# Antibody changes at the surface of an IraD/Gp25-like domain

The target was a bacterial IraD/Gp25-like domain-containing protein, possibly a single domain of it, and the binder was an antibody Fv.

Target sequence: MVRQEQDVEEAIKIILLTRKGERPMRPEFGSDLHRLVFDPNDATSAGMAKRFVMEALARWEPRIEVTDVEAWADVADPGRLILSIHYQFLSTNSIRNLVFPYYVIPGEE

Starting antibody: VH: QVQLKQSGPGLVQPSQSLSITCTVSGFSLTDYLVHWVRQSPGKGLEWLGVIDDEGNTLYNTPFTSRLSINKDNSKSQVFFKMNSLQSNDTAIYYCARAYSANSDAFDYWGQGTLVTVSA VL: DILLTQSPVILSVSPGERVSFSCRASQSVNFKLHWYQQRTNGSPRLLIKYTEFLADGIPSRFSGSGSGTDFTLSINSVESEDIADYYCQQESGYPLTFGAGTKLELK

Predicted structure:
Amino acid sequence: MVRQEQDVEEAIKIILLTRKGERPMRPEFGSDLHRLVFDPNDATSAGMAKRFVMEALARWEPRIEVTDVEAWADVADPGRLILSIHYQFLSTNSIRNLVFPYYVIPGEE
Amino acid sequence: QVQLKQSGPGLVQPSQSLSITCTVSGFSLTDYLVHWVRQSPGKGLEWLGVIDDEGNTLYNTPFTSRLSINKDNSKSQVFFKMNSLQSNDTAIYYCARAYSANSDAFDYWGQGTLVTVSA
Amino acid sequence: DILLTQSPVILSVSPGERVSFSCRASQSVNFKLHWYQQRTNGSPRLLIKYTEFLADGIPSRFSGSGSGTDFTLSINSVESEDIADYYCQQESGYPLTFGAGTKLELK
Repeated sequence: MVRQEQDVEEAIKIILLTRKGERPMRPEFGSDLHRLVFDPNDATSAGMAKRFVMEALARWEPRIEVTDVEAWADVADPGRLILSIHYQFLSTNSIRNLVFPYYVIPGEE
Repeated sequence: QVQLKQSGPGLVQPSQSLSITCTVSGFSLTDYLVHWVRQSPGKGLEWLGVIDDEGNTLYNTPFTSRLSINKDNSKSQVFFKMNSLQSNDTAIYYCARAYSANSDAFDYWGQGTLVTVSA
Repeated sequence: DILLTQSPVILSVSPGERVSFSCRASQSVNFKLHWYQQRTNGSPRLLIKYTEFLADGIPSRFSGSGSGTDFTLSINSVESEDIADYYCQQESGYPLTFGAGTKLELK
């Protein structure tokens, strides 16, 4: 496993799972994904997830360019959104896909 | 290779001040945050505060009136000063590097400085 | 402050056994929990960051899992060099806090 590729995958997860404002020394760090409301089958929610992911990674992960983001409800777990993130390493032009779950928590601040 | 080296152990009289210098190598203080953590039998591991890559600080609330963290980027040194020490401040004091500027996981620690406050 | 409760206080195991350490948070820390090892007279050593990611140089016999409030560190086959105290630390809220630790000893 290439160390740079592993570091980037870890960084992507950390960026997306950190709420903006959560870190007092870096209040702008993270994403707005926590602002998603709990309707995972709504096309508007999928479009908002795409926008939030692209905005966060463009700002905080300079080693990659995000080429596409897909989001859909997990049929087995209705509180969970599946994110599929396609990105390209700027240093090598290699293309990767990262798929991971995001838990949409209704009413969480 | 990354290292954090702390000034040696100290015996401190009550009400006096503690100063520890953490000298870093293998990384730049303009790229990483440095935290201070102490370890005592009574309270275990206790976070004291942080200085960020730009020199901004955040202190744990009980210490805000008596703790000062500063640094000199060109000398690769972080300075820890705590005033008005009492016997319950007896502990091993550590400086530790955060894994990245956006993380509070501590991947490298100093060797620790034993500070004893006489009764 | 977010309280981290580690259990048990002491784990006694034979070499080669699988062992698990528990850390429970007083409120959700999401995935932002880290694990440290501290050998006698040593400084803490980062083992696992963000629940599951091995720190550099850490053997693969160590693993981490959990989410929210319940977290587990596991060693799938204990070696004598693993004798140490183990601490969890959360990064979800300030002040940053640590558990009281679990001591691992050999039978």

Numbering runs sequentially along each chain, rather than following an antibody convention. All structures and effects described here were predicted, and no binding was measured.

The target site had a helical part, including Glu10, Lys13, Ile14 and Leu17, and a loop part, including Thr18, Glu22, Arg23, Pro24, Met25, Arg26 and Phe29. The light chain covered the helix and the beginning of the loop, while the heavy chain met the stretch from Arg23 onward. Each mutant was compared with the parent sequence, meaning the best design up to that point.

## Heavy-chain Asn56Asp

Heavy-chain Asn56, in CDR-H2, only grazed target Met25. With aspartate there, computed binding stayed about level, and the parent sequence was kept. The new side chain was equally peripheral, which probably explains why its charge mattered little.

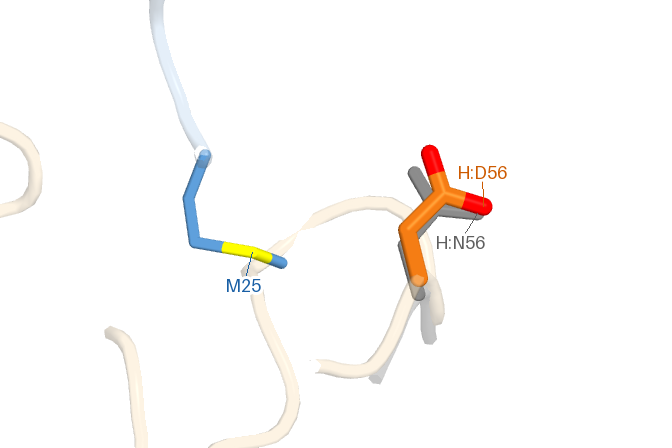
Heavy-chain Asn56Asp beside target Met25, with the old side chain gray, the new one orange and target residues blue. Each close-up shows one of several predicted models, with close polar atoms joined by dashes; a bond that most other predictions lack is treated as absent in the text.

## Light-chain Lys32Met and Tyr50Ile

Light-chain Lys32, in CDR-L1, hydrogen-bonded to target Thr18 and formed a salt bridge with Glu22, though it lay near the like-charged Arg23. Light-chain Tyr50, in CDR-L2, rested against target Ile14.

Computed binding fell steeply, and the mutant was discarded. No reliable complex was predicted. Methionine cannot reproduce lysine's polar bonds and isoleucine lacks tyrosine's broad ring, so either change could have contributed.

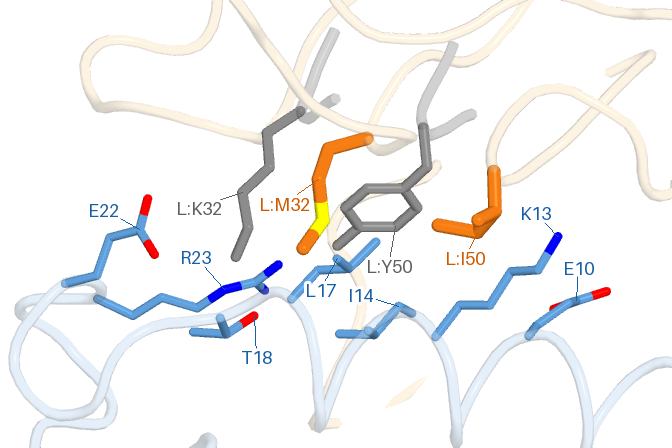
Light-chain Lys32Met and Tyr50Ile with target residues including Ile14, Thr18 and Glu22.

## Heavy-chain Ser103Asp and light-chain Tyr50Ser

Heavy-chain Ser103, in CDR-H3, brushed target Arg23, while light-chain Tyr50 covered target Ile14. This pair sent computed binding down and was dropped.

The aspartate lay against Ile14, which the small serine now hardly reached. Heavy-chain Asn102 also lost its hydrogen bond to target Arg26. Exchanging aromatic cover for a nearby charge may have suited the hydrophobic Ile14 poorly.

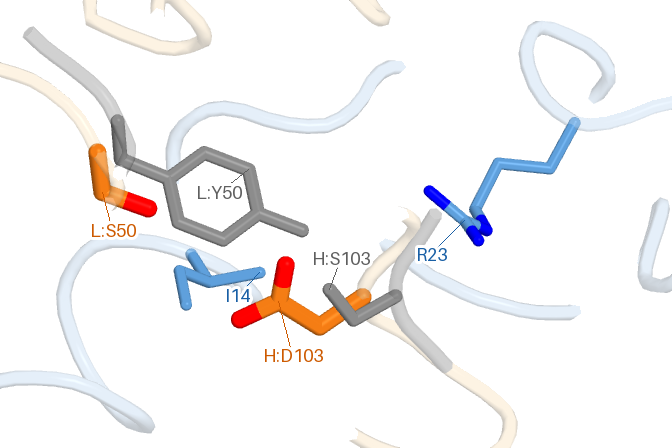
Heavy-chain Ser103Asp and light-chain Tyr50Ser near target Ile14 and Arg23.

## Heavy-chain Ala101Lys with light-chain Ser92His and Tyr94Lys

Heavy-chain Ala101 sat at the fringe of target Arg23 and Arg26. In CDR-L3, light-chain Ser92 skimmed target Glu22, and light-chain Tyr94 leaned on target Pro24.

Computed binding went down, so the parent sequence stood. The replacements kept similar contacts, but heavy-chain Asn102 lost its backbone hydrogen bond to Arg23. Adding lysines near an arginine-rich loop was plausibly unfavorable.

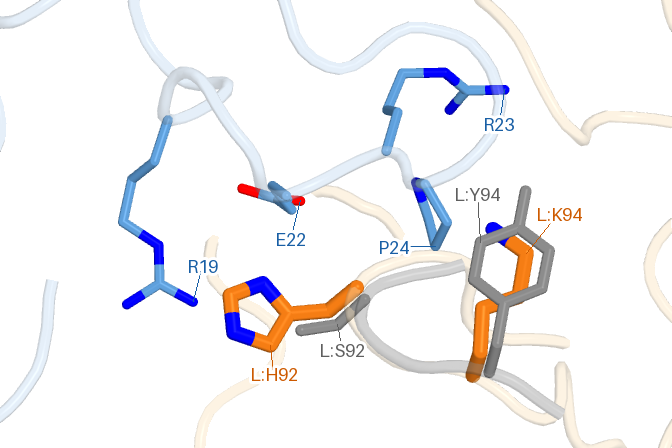
Light-chain Tyr94Lys and Ser92His with target Arg19, Glu22, Arg23 and Pro24.

## Heavy-chain Asp107Val with light-chain Ser28Gly and Ser92Arg

Neither heavy-chain Asp107 nor light-chain Ser28 had a consistent target contact, and light-chain Ser92 only skimmed target Glu22. Computed binding went up, and this mutant became the parent sequence.

The valine and glycine made no consistent contacts either, while the arginine approached the like-charged target Arg19. Heavy-chain Leu33 gained contact with target Met25, but light-chain Lys32 fitted less closely against Glu22. These contacts did not clearly explain the gain.

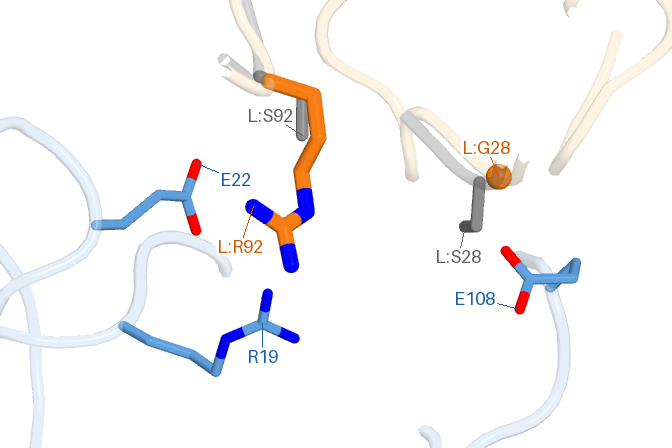
Light-chain Ser92Arg and Ser28Gly with target Arg19, Glu22 and Glu108.

## Light-chain Tyr50Asp and Tyr94Arg

These light-chain tyrosines lay against target Ile14 and Pro24, respectively. Replacing both caused a large drop in computed binding, and neither change was kept.

Both new residues still reached those partners, but light-chain Arg94 brought positive charge close to target Arg23. Light-chain Lys32 lost its salt bridge to Glu22, and heavy-chain Leu33 and Leu58 lost contact with Met25 and Pro24, respectively. Repulsion may have unsettled the fit around the target loop.

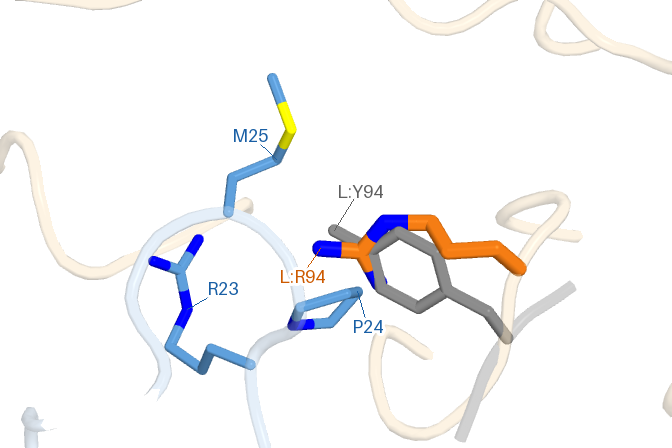
Light-chain Tyr94Arg beside target Arg23, Pro24 and Met25.

## Heavy-chain Asp53Ile with light-chain Asn30Val and Glu91Val

Heavy-chain Asp53, initially salt-bridged to target Arg26, only grazed it in this parent sequence. Light-chain Asn30 brushed target Leu17 and Glu109, and light-chain Glu91 formed a salt bridge with target Arg23.

Computed binding hardly moved, and the changes were not adopted. The Glu91 bridge disappeared, while light-chain Val30 settled against Glu109 and light-chain Glu52 paired with target Lys13. Either the lost bridge was dispensable or the gains offset it.

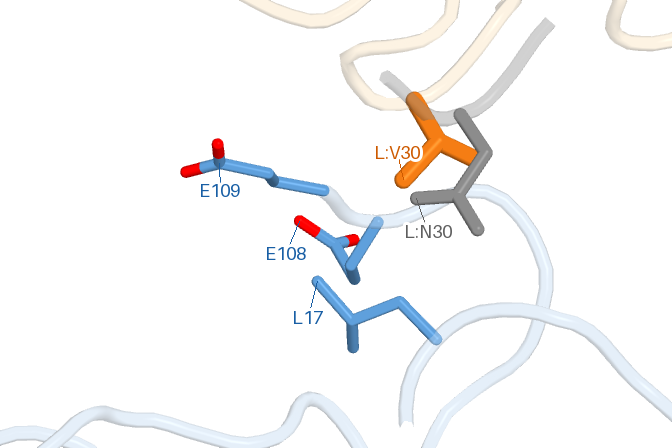
Light-chain Asn30Val with target Leu17, Glu108 and Glu109.

## Heavy-chain Asn102Pro and Asp104Leu

Heavy-chain Asn102 made a backbone hydrogen bond to target Arg23, hydrogen-bonded to Arg26 and lay against Phe29. Heavy-chain Asp104 formed a salt bridge with Arg23.

Down went computed binding, by a wide margin, and the mutant was rejected. The model found no dependable placement for it. Proline restricts the backbone and lacks an amide hydrogen, while leucine cannot pair with arginine, so the changes probably disrupted the polar network of CDR-H3.

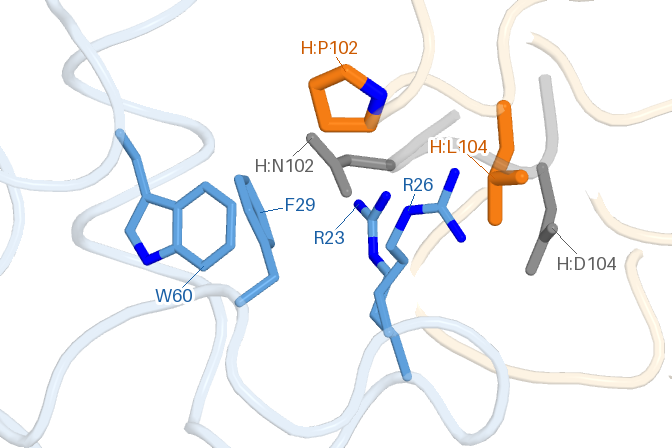
Heavy-chain Asn102Pro and Asp104Leu with target Arg23, Arg26, Phe29 and Trp60.

## Heavy-chain Ala101Lys with light-chain Phe31His and Lys32Leu

Heavy-chain Ala101 now had a backbone hydrogen bond to target Arg26. Light-chain Phe31 covered target Ile14 and Leu17, and light-chain Lys32 held Thr18 and Glu22.

The mutant was set aside after computed binding fell sharply. Its position on the target was uncertain. A more polar ring over the hydrophobic patch, the loss of Lys32's bonds and a positive charge near Arg26 were all possible causes.

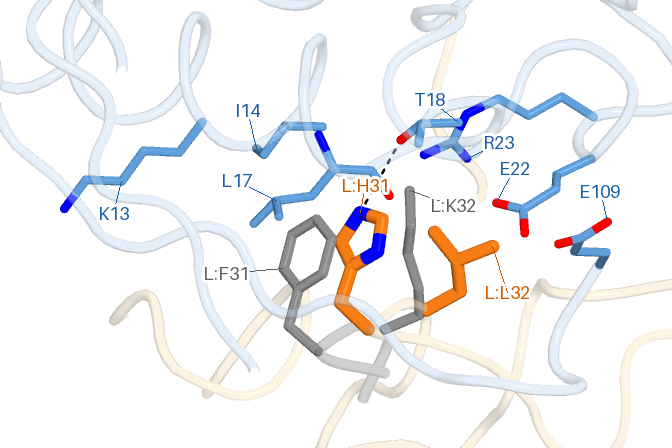
Light-chain Phe31His and Lys32Leu with target residues including Ile14, Leu17, Thr18 and Glu22.

## Heavy-chain Val50Ser and Ala101Glu

Heavy-chain Val50, in CDR-H2, pressed against target Met25, and heavy-chain Ala101 had its backbone bond to target Arg26. Computed binding rose, and both changes entered the parent sequence.

The serine made little contact with Met25. The glutamate kept the backbone bond and also lay along Arg26, while light-chain Arg92 gained contact with target Glu22. An acid beside arginine is an attractive explanation, consistent with the declines in both Ala101Lys mutants, but it was never tested alone.

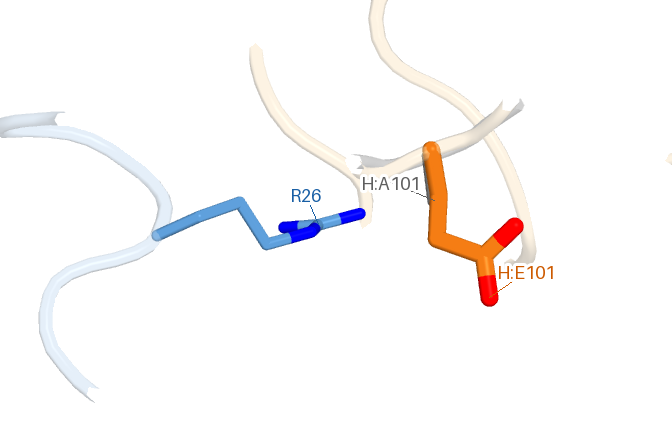
Heavy-chain Ala101Glu beside target Arg26.

## Heavy-chain Leu58Met with light-chain Lys32Ile and Tyr50Glu

Heavy-chain Leu58, in CDR-H2, touched target Pro24 and Met25. Light-chain Lys32 bonded to target Thr18 and Glu22, and light-chain Tyr50 covered Ile14. Computed binding was essentially unchanged, so the parent sequence remained.

The antibody shifted on the target. The methionine retained only Met25, the isoleucine met Glu22 and Arg23, and the glutamate touched Ile14 while forming a salt bridge with Arg23. That bridge may have compensated for the losses. Evidently, Lys32 and Tyr50 were replaceable in this altered arrangement.

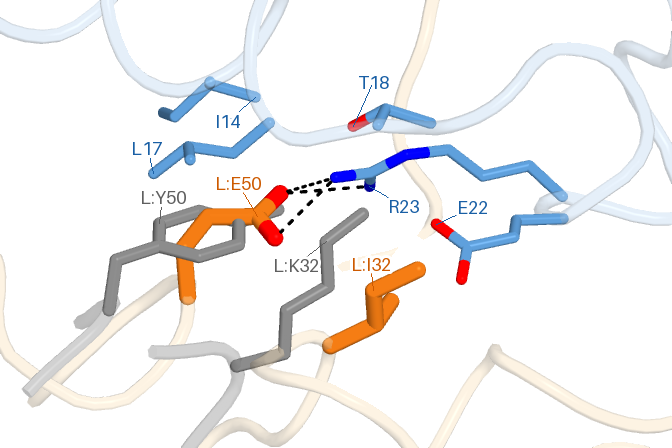
Light-chain Lys32Ile and Tyr50Glu with target Ile14, Leu17, Thr18, Glu22 and Arg23.

## Heavy-chain Ser103Glu

In this parent sequence, heavy-chain Ser103 made a backbone hydrogen bond to target Arg23. The single change raised computed binding and was carried forward.

The glutamate kept that bond, heavy-chain Asn102 regained its own backbone bond to Arg23, and light-chain Phe53 reached target Ile14. Heavy-chain Glu101 lost its backbone bond to Arg26, and light-chain Lys49 its salt bridge to Glu10.

Negative charge near the target's arginines may have helped, although the glutamate formed no salt bridge. The earlier aspartate here was shorter and came with light-chain Tyr50Ser, so it was not a clean comparison.

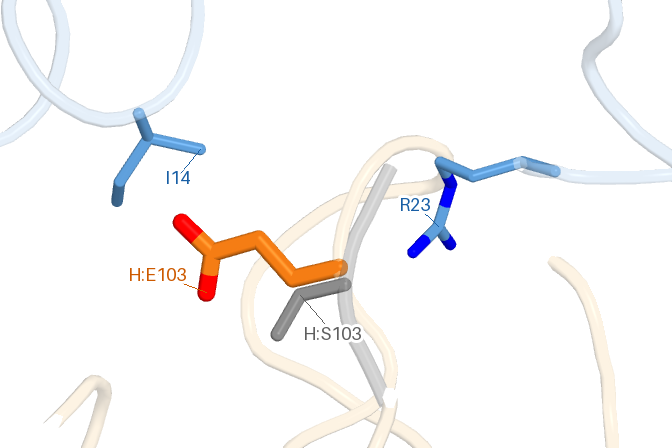
Heavy-chain Ser103Glu with target Ile14 and Arg23.

## Heavy-chain Leu58Arg and Asp104Asn

Heavy-chain Leu58 rested on target Pro24 and Met25, and heavy-chain Asp104 paired with target Arg23. A large fall in computed binding ruled this mutant out.

No trustworthy complex emerged. The changes put a charge at a hydrophobic contact and neutralized a partner of Arg23, together making the antibody more positive opposite a basic loop. Their separate effects were unknown.

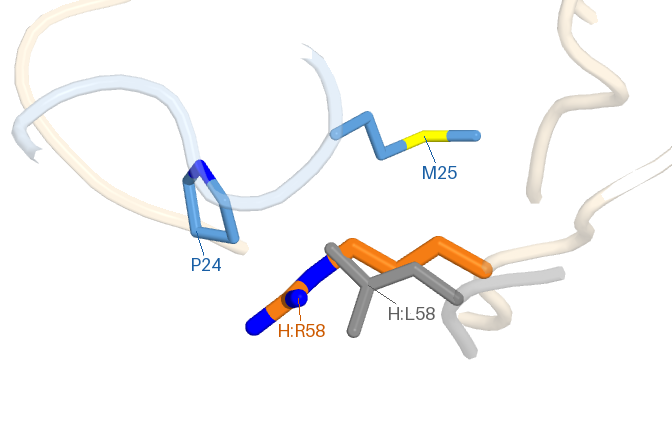
Heavy-chain Leu58Arg beside target Pro24 and Met25.

## Heavy-chain Ser50Phe and Glu101Trp with light-chain Tyr50Leu

Heavy-chain Ser50 grazed target Met25, heavy-chain Glu101 by now formed a salt bridge with target Arg26, and light-chain Tyr50 covered Ile14. Computed binding dropped far below that of the parent sequence, which was retained.

The prediction did not settle on a binding arrangement. The large new rings may have crowded the target loop, and tryptophan could not preserve the salt bridge.

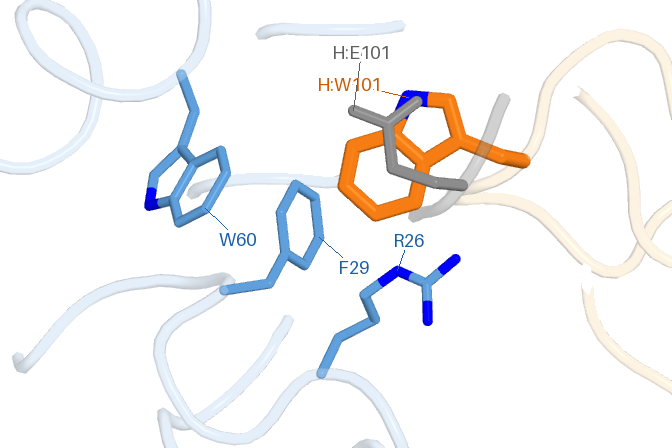
Heavy-chain Glu101Trp with target Arg26, Phe29 and Trp60.

## Heavy-chain Thr57Val and Leu58Met with light-chain Phe53Glu

Heavy-chain Thr57 brushed target Met25, and heavy-chain Leu58 touched Pro24 and Met25. Light-chain Phe53, in CDR-L2, spanned target Glu10, Lys13 and Ile14.

Computed binding declined, and the changes were left behind. The heavy-chain replacements preserved their contacts, but the glutamate touched only the like-charged Glu10. Lost aromatic coverage and repulsion made Phe53Glu the likeliest cause.

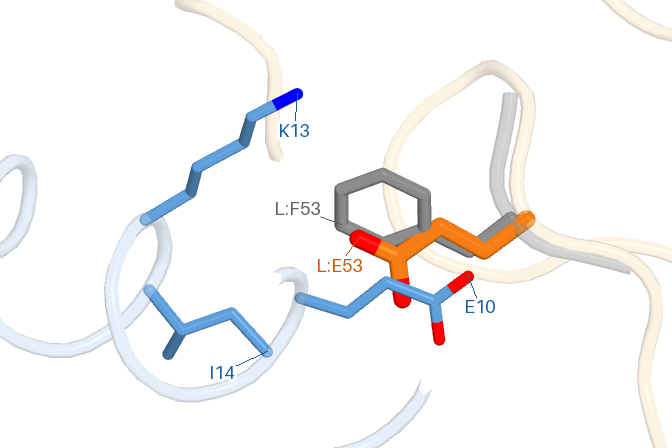
Light-chain Phe53Glu with target Glu10, Lys13 and Ile14.

## Heavy-chain Glu103Tyr

Heavy-chain Glu103 had a backbone hydrogen bond to target Arg23. Tyrosine lowered computed binding, so the glutamate stayed.

The ring reached target Ile14 and Phe29, but the backbone bond vanished and light-chain Phe53 lost contact with Ile14. The added hydrophobic contact apparently did not repay those losses and the missing charge.

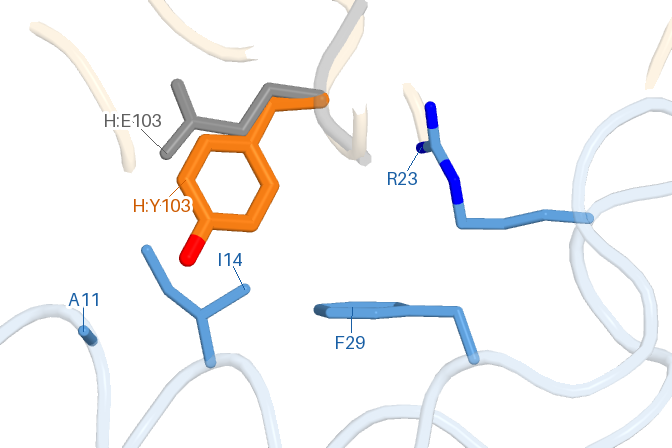
Heavy-chain Glu103Tyr with target Ala11, Ile14, Arg23 and Phe29.

## Heavy-chain Asp104Gly

Heavy-chain Asp104 formed a salt bridge with target Arg23. Removing its side chain left computed binding about the same, and the parent sequence was kept.

Glycine scarcely reached Arg23, so this bridge was dispensable here, perhaps because other acids remained nearby. The earlier steep declines involving this position therefore could not simply be blamed on losing the bridge.

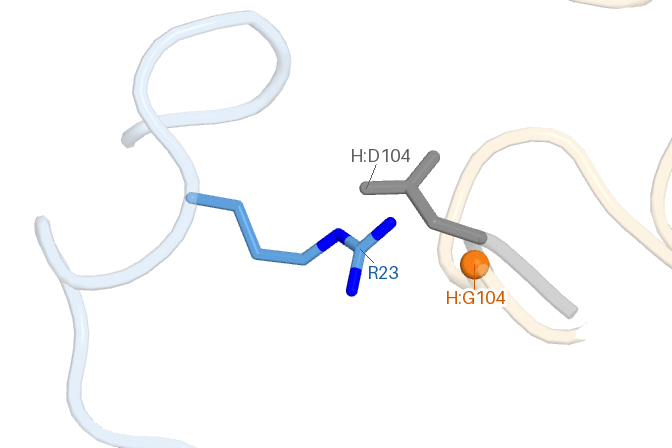
Heavy-chain Asp104Gly beside target Arg23.

## Heavy-chain Ile51Pro and light-chain Phe53Lys

Heavy-chain Ile51 only skimmed target Met25, whereas light-chain Phe53 lay across target Glu10, Lys13 and Ile14. Computed binding went down markedly, and the mutant was not kept.

The proline had no consistent target contact, and the lysine retained only Glu10. Heavy-chain Asn102 lost its hydrogen bond to Arg26. Mutants with either charge at light-chain position 53 had now declined, suggesting that the ring mattered, although proline may also have distorted CDR-H2.

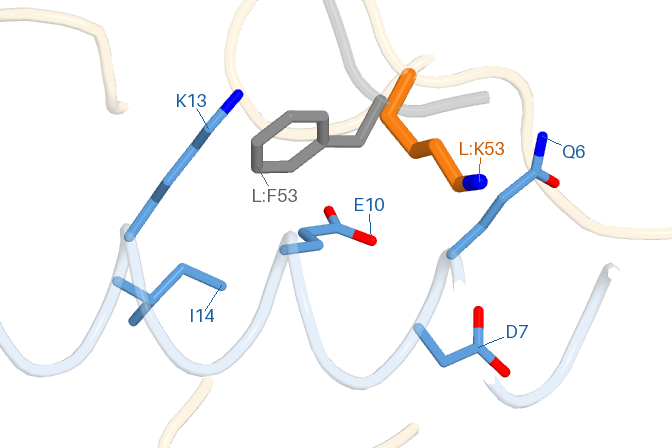
Light-chain Phe53Lys with target Gln6, Asp7, Glu10, Lys13 and Ile14.

## The resulting design

The best design carried heavy-chain Val50Ser, Ala101Glu, Ser103Glu and Asp107Val, with light-chain Ser28Gly and Ser92Arg. Its computed binding was far above that of the starting antibody, and its interface was predicted with confidence.

Final antibody: VH: QVQLKQSGPGLVQPSQSLSITCTVSGFSLTDYLVHWVRQSPGKGLEWLGSIDDEGNTLYNTPFTSRLSINKDNSKSQVFFKMNSLQSNDTAIYYCARAYSENEDAFVYWGQGTLVTVSA VL: DILLTQSPVILSVSPGERVSFSCRASQGVNFKLHWYQQRTNGSPRLLIKYTEFLADGIPSRFSGSGSGTDFTLSINSVESEDIADYYCQQERGYPLTFGAGTKLELK

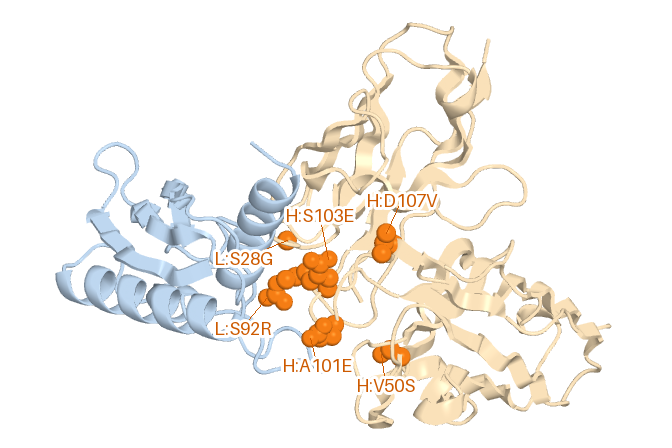
The whole final complex, with the target pale blue, the binder pale orange and side chains that differ from the start as orange spheres.

## What this target wants

Opposite target Arg23 and Arg26, the predictions favored an acidic, hydrogen-bonding CDR-H3, with heavy-chain Glu101, Asn102 and Glu103. Of these, only Glu103 was tested in isolation. The salt bridges from heavy-chain Asp104 and light-chain Glu91 could each be lost with little net effect.

Over the target helix, the predictions favored aromatic side chains: light-chain Phe31, Tyr50 and Phe53 surrounded Ile14. Light-chain Lys32 supplied polar bonds to target Thr18 and Glu22, although a shifted arrangement managed without it and Tyr50. Target Pro24 and Met25 were suited by largely nonpolar partners, namely heavy-chain Leu33 and Leu58 and light-chain Tyr94.

The predictions argued against positive charge at heavy-chain positions 58 and 101 or light-chain position 94, either charge at light-chain position 53, and prolines or bulky new rings in the heavy-chain loops. Most of these warnings came from combined changes, so they describe tendencies rather than isolated effects.